# Side-chain swaps in a minibinder against a Nitrospira CsbD family protein

The target is a CsbD family protein from Nitrospira.

Target sequence: MYNEDQFYGNWKQLKGALKENWGEFTDDDLLAIEGRTDRFEGKLQERYGERKEEVRAWVDEWLENHPYDARDQKN

Starting minibinder: HESPAARLARILASMRAILRAIRDNAIEQTEDPEDVRDMIAVVEIFEFRLEMEEETEAVREVKEEAAALLRRLREKLRRLQ

None of these binders has been made or tested; all structures and binding effects are predictions.

## Contacts along binder helices 1 and 2

Per the model, Asn25Leu moves binding neither up nor down relative to the starting design. Asn25, in helix 1, has no steady partner, whereas leucine rests against target Glu4. Elsewhere, binder Phe48 loses contact with target Tyr48. The starting sequence remains the working design.

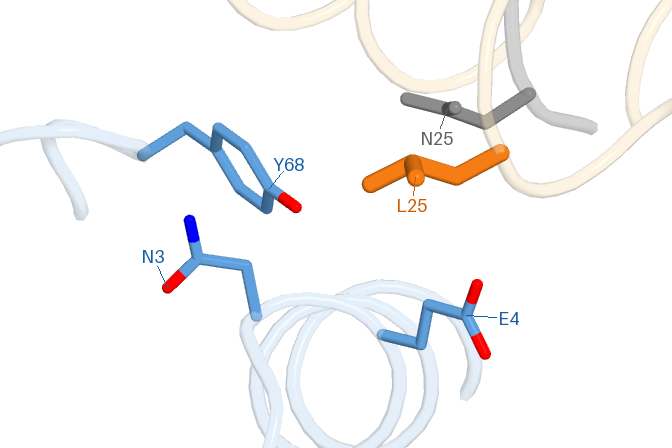
Asn25Leu near target Asn3, Glu4 and Tyr68, with the old side chain gray, the new one orange and target residues blue. Here and below, any dashes link polar atoms that lie close in one sampled model; the text follows the consensus of the predictions, so the two can differ.

The Phe48Val mutant, modelled with the target, is seemingly a weaker binder. The ring in helix 2 lies against target Leu44, Tyr48 and Val55, and with valine there the model cannot place the binder reliably. In this sequence, the larger hydrophobic surface may help seat the helix. Phe48 stays.

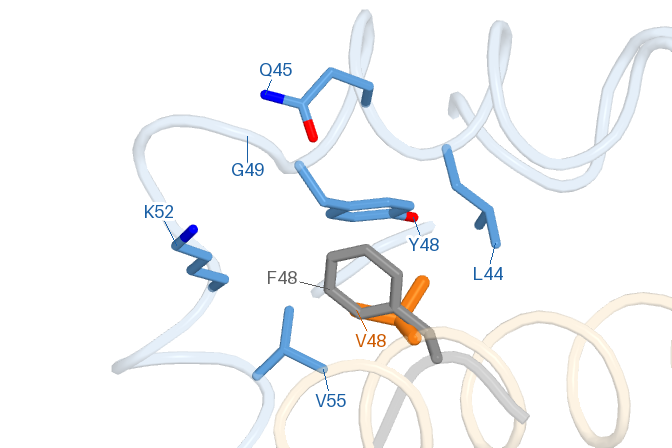
Phe48Val beside target Leu44, Tyr48, Lys52 and Val55.

As I read the prediction, Asp38Phe makes little difference to binding. Asp38, in helix 2, touches target Trp11 and forms salt bridges with Lys15 and Lys19. Phenylalanine gives up the charge pairing but lies against the same residues and target Leu18. Added packing may offset the lost attraction, and the swap is not kept.

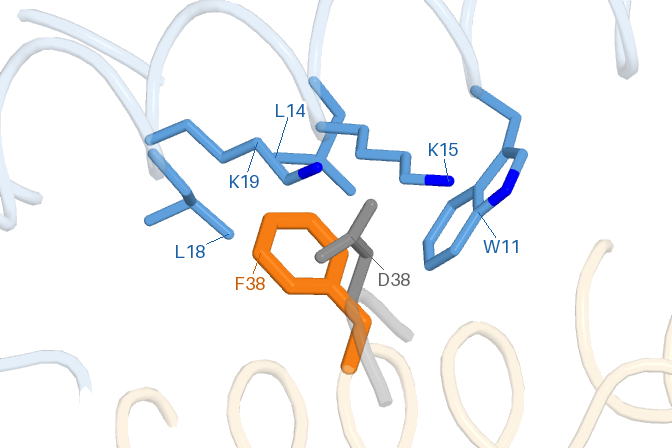
Asp38Phe among target Trp11, Lys15, Leu18 and Lys19.

The mutant combining Ala21Gly, Asn25Leu, Gln29Arg and Glu44Asn is predicted to bind far more strongly and becomes the working design. In helix 1, Gly21 only grazes the target Phe7 that alanine rested on, while Leu25 now covers target Tyr2, Glu4 and Phe7. Arg29 turns a hydrogen bond with Glu4 into a salt bridge. In helix 2, Asn44 keeps its contact with target Phe40 while shedding a negative charge. The smaller residue at 21 may give leucine room, but no swap can be credited individually, and Asn25Leu alone was neutral.

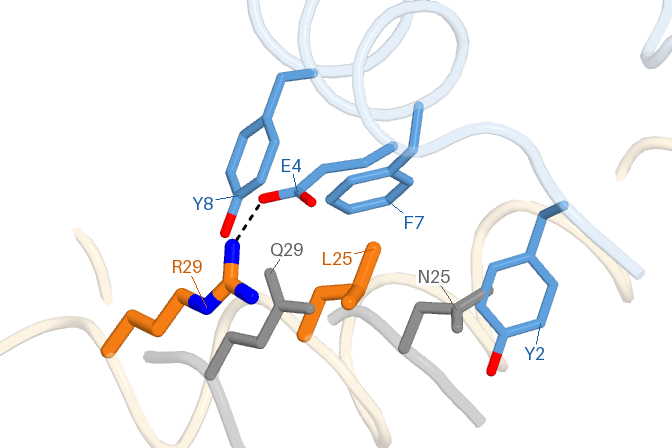
Asn25Leu and Gln29Arg beside target Tyr2, Glu4, Phe7 and Tyr8.

## Polar contacts and neighbouring packing

After Arg10Glu, Asp24Glu, Arg49Gln and Arg74Asn, modelled binding moves sharply downward, and the working design stands. No reliable complex emerges. Previously, binder Arg10 and Arg49 paired with target Glu64 and Asp60, Asp24 hydrogen-bonded to target Tyr2, and Arg74 to the backbone of target Ile33. Removing or reversing positive charge opposite the target's acidic residues is a plausible cause, though the swaps cannot be separated.

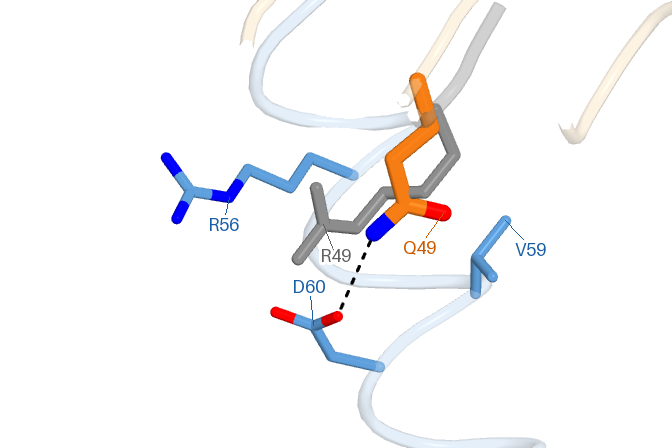
Arg49Gln facing target Arg56, Val59 and Asp60.

The Glu51His mutant looks no different as a binder in the model. Glu51, in helix 2, sits close to the like-charged target Glu41, whereas histidine packs against that residue and hydrogen-bonds to it. The chemistry seems better matched, yet brings no clear benefit, so Glu51 remains.

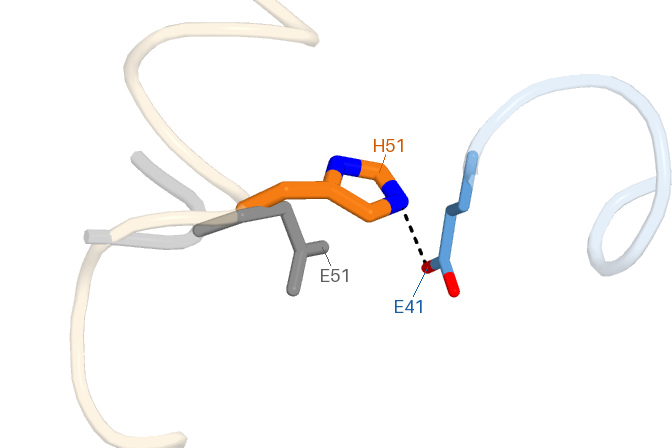
Glu51His next to target Glu41.

Taken together, Arg23Lys, Ala26Phe, Asn44Ser and Arg49His are a large predicted loss for binding and are discarded. Lys23 lacks arginine's faint contact with target Tyr2, Phe26 meets target Phe7 and Tyr8 as alanine did, and Ser44 touches target Phe25 as well as Phe40. His49 retains only a hydrogen bond in place of the salt bridge to target Asp60. That weakened pairing is one suspect, as is the loss of packing by binder Ile18 on target Trp62 and by binder Ile45 on target Val55.

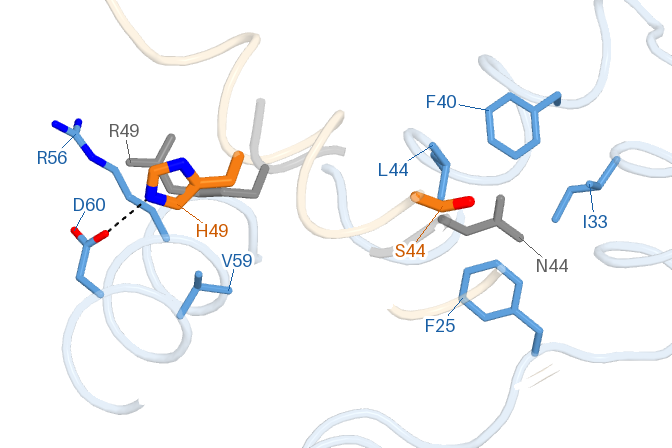
Arg49His and Asn44Ser with target Phe25, Phe40, Arg56, Val59 and Asp60.

The Ile18Leu mutant is computed to bind about as strongly as the working design. Both side chains reach from helix 1 to target Leu14 and Trp62, and leucine also meets Phe7. This hydrophobic patch apparently accepts either shape. Ile18 is retained.

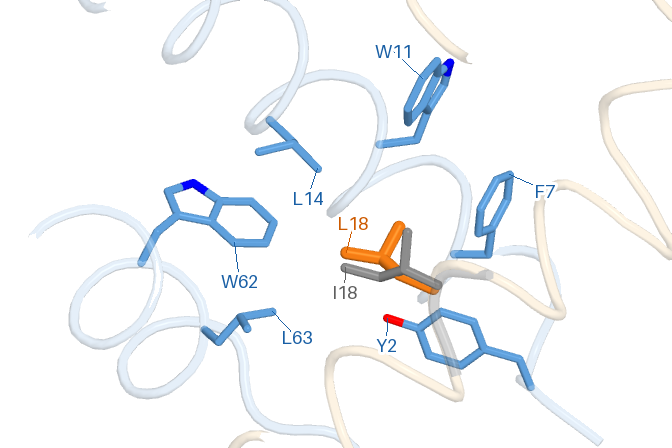
Ile18Leu among target Phe7, Leu14 and Trp62.

Predicted binding after Arg74Leu holds level, and the swap is not adopted. In helix 3, arginine's hydrogen bond to the backbone of target Ile33 gives way to leucine packing on target Glu34. That bond therefore seems dispensable, which makes its loss a less likely explanation for the earlier mutant containing Arg74Asn.

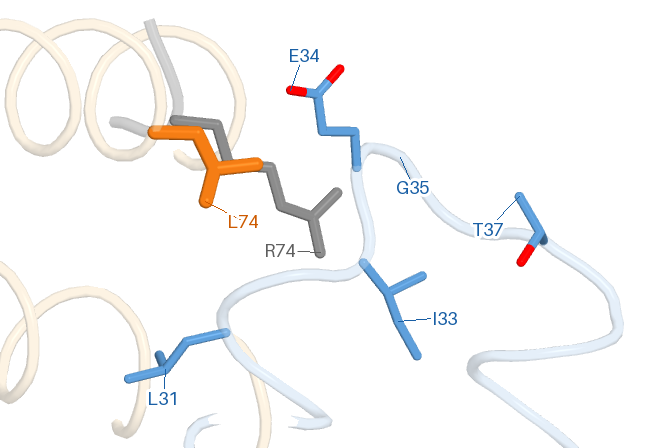
Arg74Leu near target Ile33 and Glu34.

With Ala26Trp, Asp35Tyr, Arg37Trp and Phe46Glu, the modelled mutant appears a much weaker binder and is set aside. Its position on the target is uncertain. The swaps put a bulky ring where Ala26 met target Phe7 and Tyr8, remove the salt bridges from Asp35 to target Lys15 and from Arg37 to target Asp28, and introduce a charge where Phe46 met target Val59. Crowding, lost ion pairs or a buried carboxylate could each contribute.

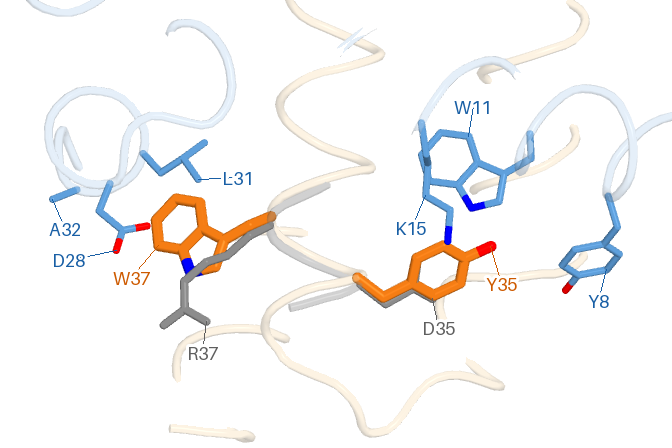
Asp35Tyr and Arg37Trp, with the mutant laid onto the earlier design's pose, near target Trp11, Lys15, Asp28 and Leu31.

## The packing face of helix 2 and the adjoining helix 3

Phe48Val, now made in the current working design, is by my reading a gain for predicted binding and is carried forward. Phenylalanine here contacts target Phe25, Leu44, Tyr48, Lys52 and Val55, while valine keeps only Tyr48 and Val55. Meanwhile, binder Arg37 and Ile40 come to rest on target Phe40, and Ile40 also on Glu41, suggesting that the helix settles differently. The same swap was unfavorable in the starting sequence, so its effect seems to depend on the changes adopted since, perhaps Glu44Asn one helical turn away.

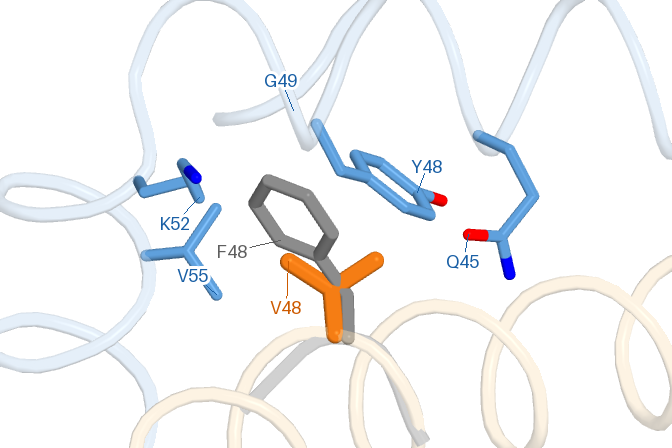
Phe48Val, with the old binder laid onto the new pose, beside target Tyr48, Lys52 and Val55.

The mutant carrying Arg29Leu, Ile40Arg, Val48His and Leu77Pro is expected to bind far less strongly than the working design, which is unchanged. The model finds no dependable arrangement. Leu29 cannot form a salt bridge with target Glu4, and Arg40 and His48 bring polar groups to sites that packed on target Phe40 and Val55, respectively. Proline may also distort helix 3 where Leu77 met target Thr37. Their separate costs are unknown.

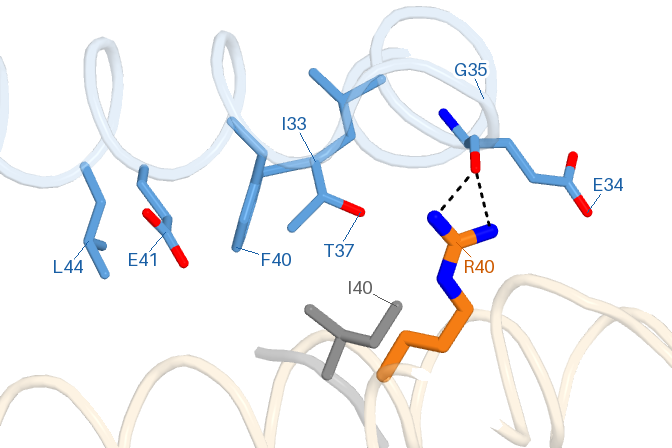
Ile40Arg near target Thr37, Phe40, Glu41 and Leu44.

According to the model, Glu47Asp moves binding downward. Glu47 only brushes target Gln45, and the shorter aspartate has no steady partner. Contacts between binder Arg37 and target Phe40, and between binder Ile40 and target Glu41, also disappear. Aspartate is less suited to helices and may unsettle helix 2. Glu47 stays.

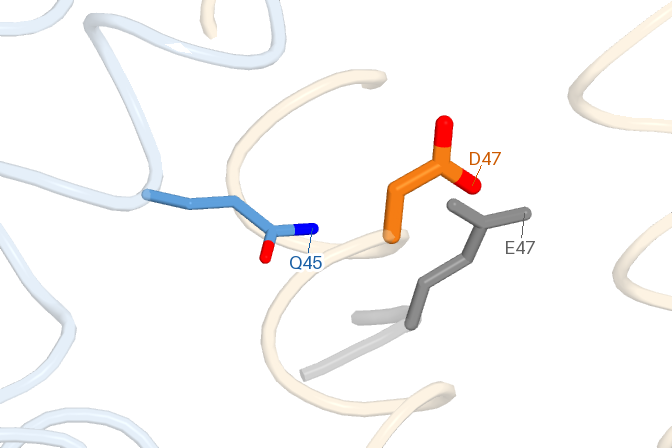
Glu47Asp near target Gln45.

The Gln81Phe mutant, once modelled, seems a weaker binder and is dropped. The binder's terminal glutamine lightly touches target Gly35 and Thr37, whereas phenylalanine makes no steady contact. So small a change in contacts does little to explain the result.

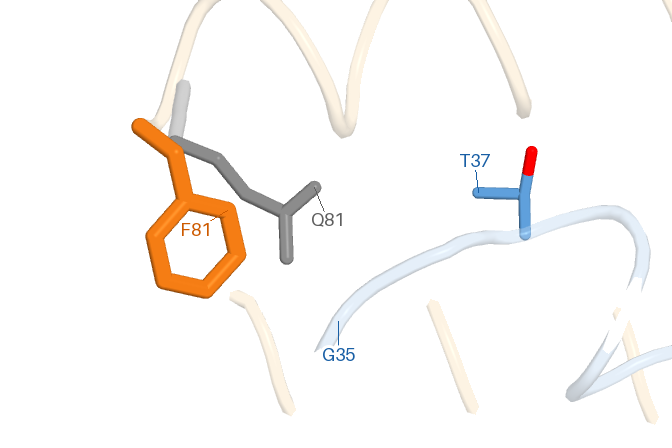
Gln81Phe near target Gly35 and Thr37.

I read Ile45Leu as a loss for predicted binding. Ile45 projects from helix 2 into a hydrophobic pocket of target Leu18, Trp22, Tyr48, Val55, Trp58 and Val59. Leucine loses Leu18 and Tyr48 and picks up Phe25, while binder Arg37 and Ile40 leave target Phe40. The isomers are alike in size, so branching probably governs the fit. Isoleucine is retained.

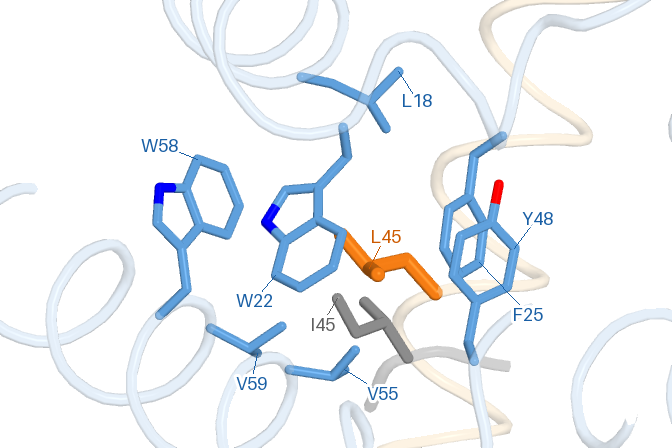
Ile45Leu among target Leu18, Trp22, Phe25, Tyr48, Val55, Trp58 and Val59.

The Phe46Tyr mutant is predicted to bind more strongly and becomes the working design. Either ring, in helix 2, lies on target Val59 and Leu63. No new hydrogen bond to the target appears for the hydroxyl, so the contacts leave the gain unexplained.

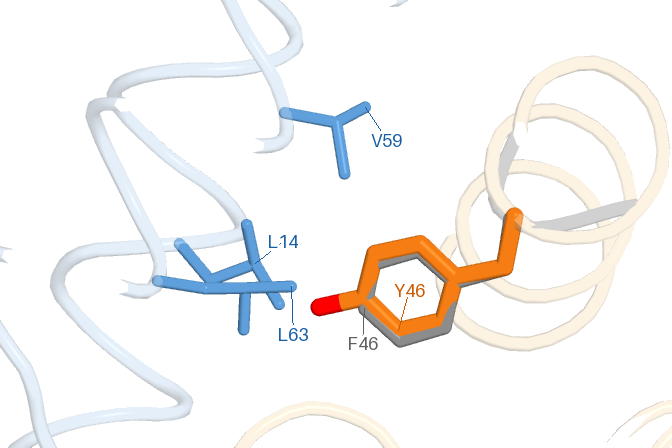
Phe46Tyr beside target Leu14, Val59 and Leu63.

Computed binding after Leu70Ile moves downward, and leucine stays. Leu70, in helix 3, rests on target Glu41, which isoleucine scarcely reaches. Binder Asn44 also loses its hydrogen bond to Glu41, suggesting that leucine helps hold this glutamate in position.

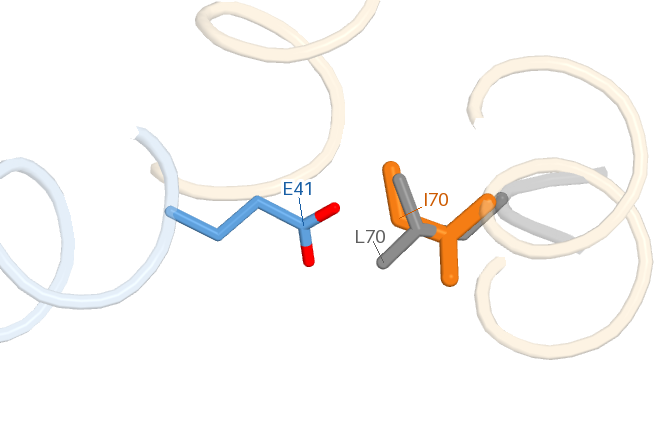
Leu70Ile next to target Glu41.

## What the target asks of a binder

The best design carries Ala21Gly, Asn25Leu, Gln29Arg, Glu44Asn, Phe46Tyr and Phe48Val. It is predicted to bind far better than the starting design, with a confidently modelled interface.

Final sequence: HESPAARLARILASMRAILRGIRDLAIERTEDPEDVRDMIAVVNIYEVRLEMEEETEAVREVKEEAAALLRRLREKLRRLQ

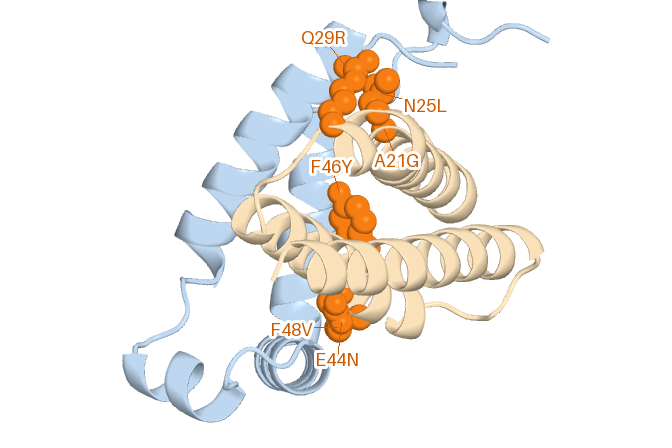
The final complex, with the target pale blue, the binder pale orange and side chains that differ from the start as orange spheres.

The predictions favor a closely fitted hydrophobic core on helix 2: isoleucine at binder position 45, in the pocket around target Trp22 and Trp58, and tyrosine at 46, over target Val59 and Leu63. Valine is preferred at 48, but only in the revised sequence. Binder Ile40 on target Phe40 and binder Leu70 on target Glu41 extend this surface.

On helix 1, position 18 accepts isoleucine or leucine against target Trp62. Gly21, Leu25 and Arg29, around target Tyr2, Glu4 and Phe7, are favored as a set with Asn44 on helix 2.

Complementary charges border the core: binder Arg7 and Arg10 meet target Glu64, Arg29 meets target Glu4, Arg49 meets target Asp60, and Asp35 and Asp38 meet target Lys15 and Lys19. None is shown to be essential alone, although both mutants lacking Arg49 fare much worse in the model. Positions 38, 51 and 74 tolerate the single swaps tried.

The predictions argue against leucine at 45, aspartate at 47, isoleucine at 70 and phenylalanine at 81. They also disfavor combinations that remove salt bridges while placing polar groups on hydrophobic patches.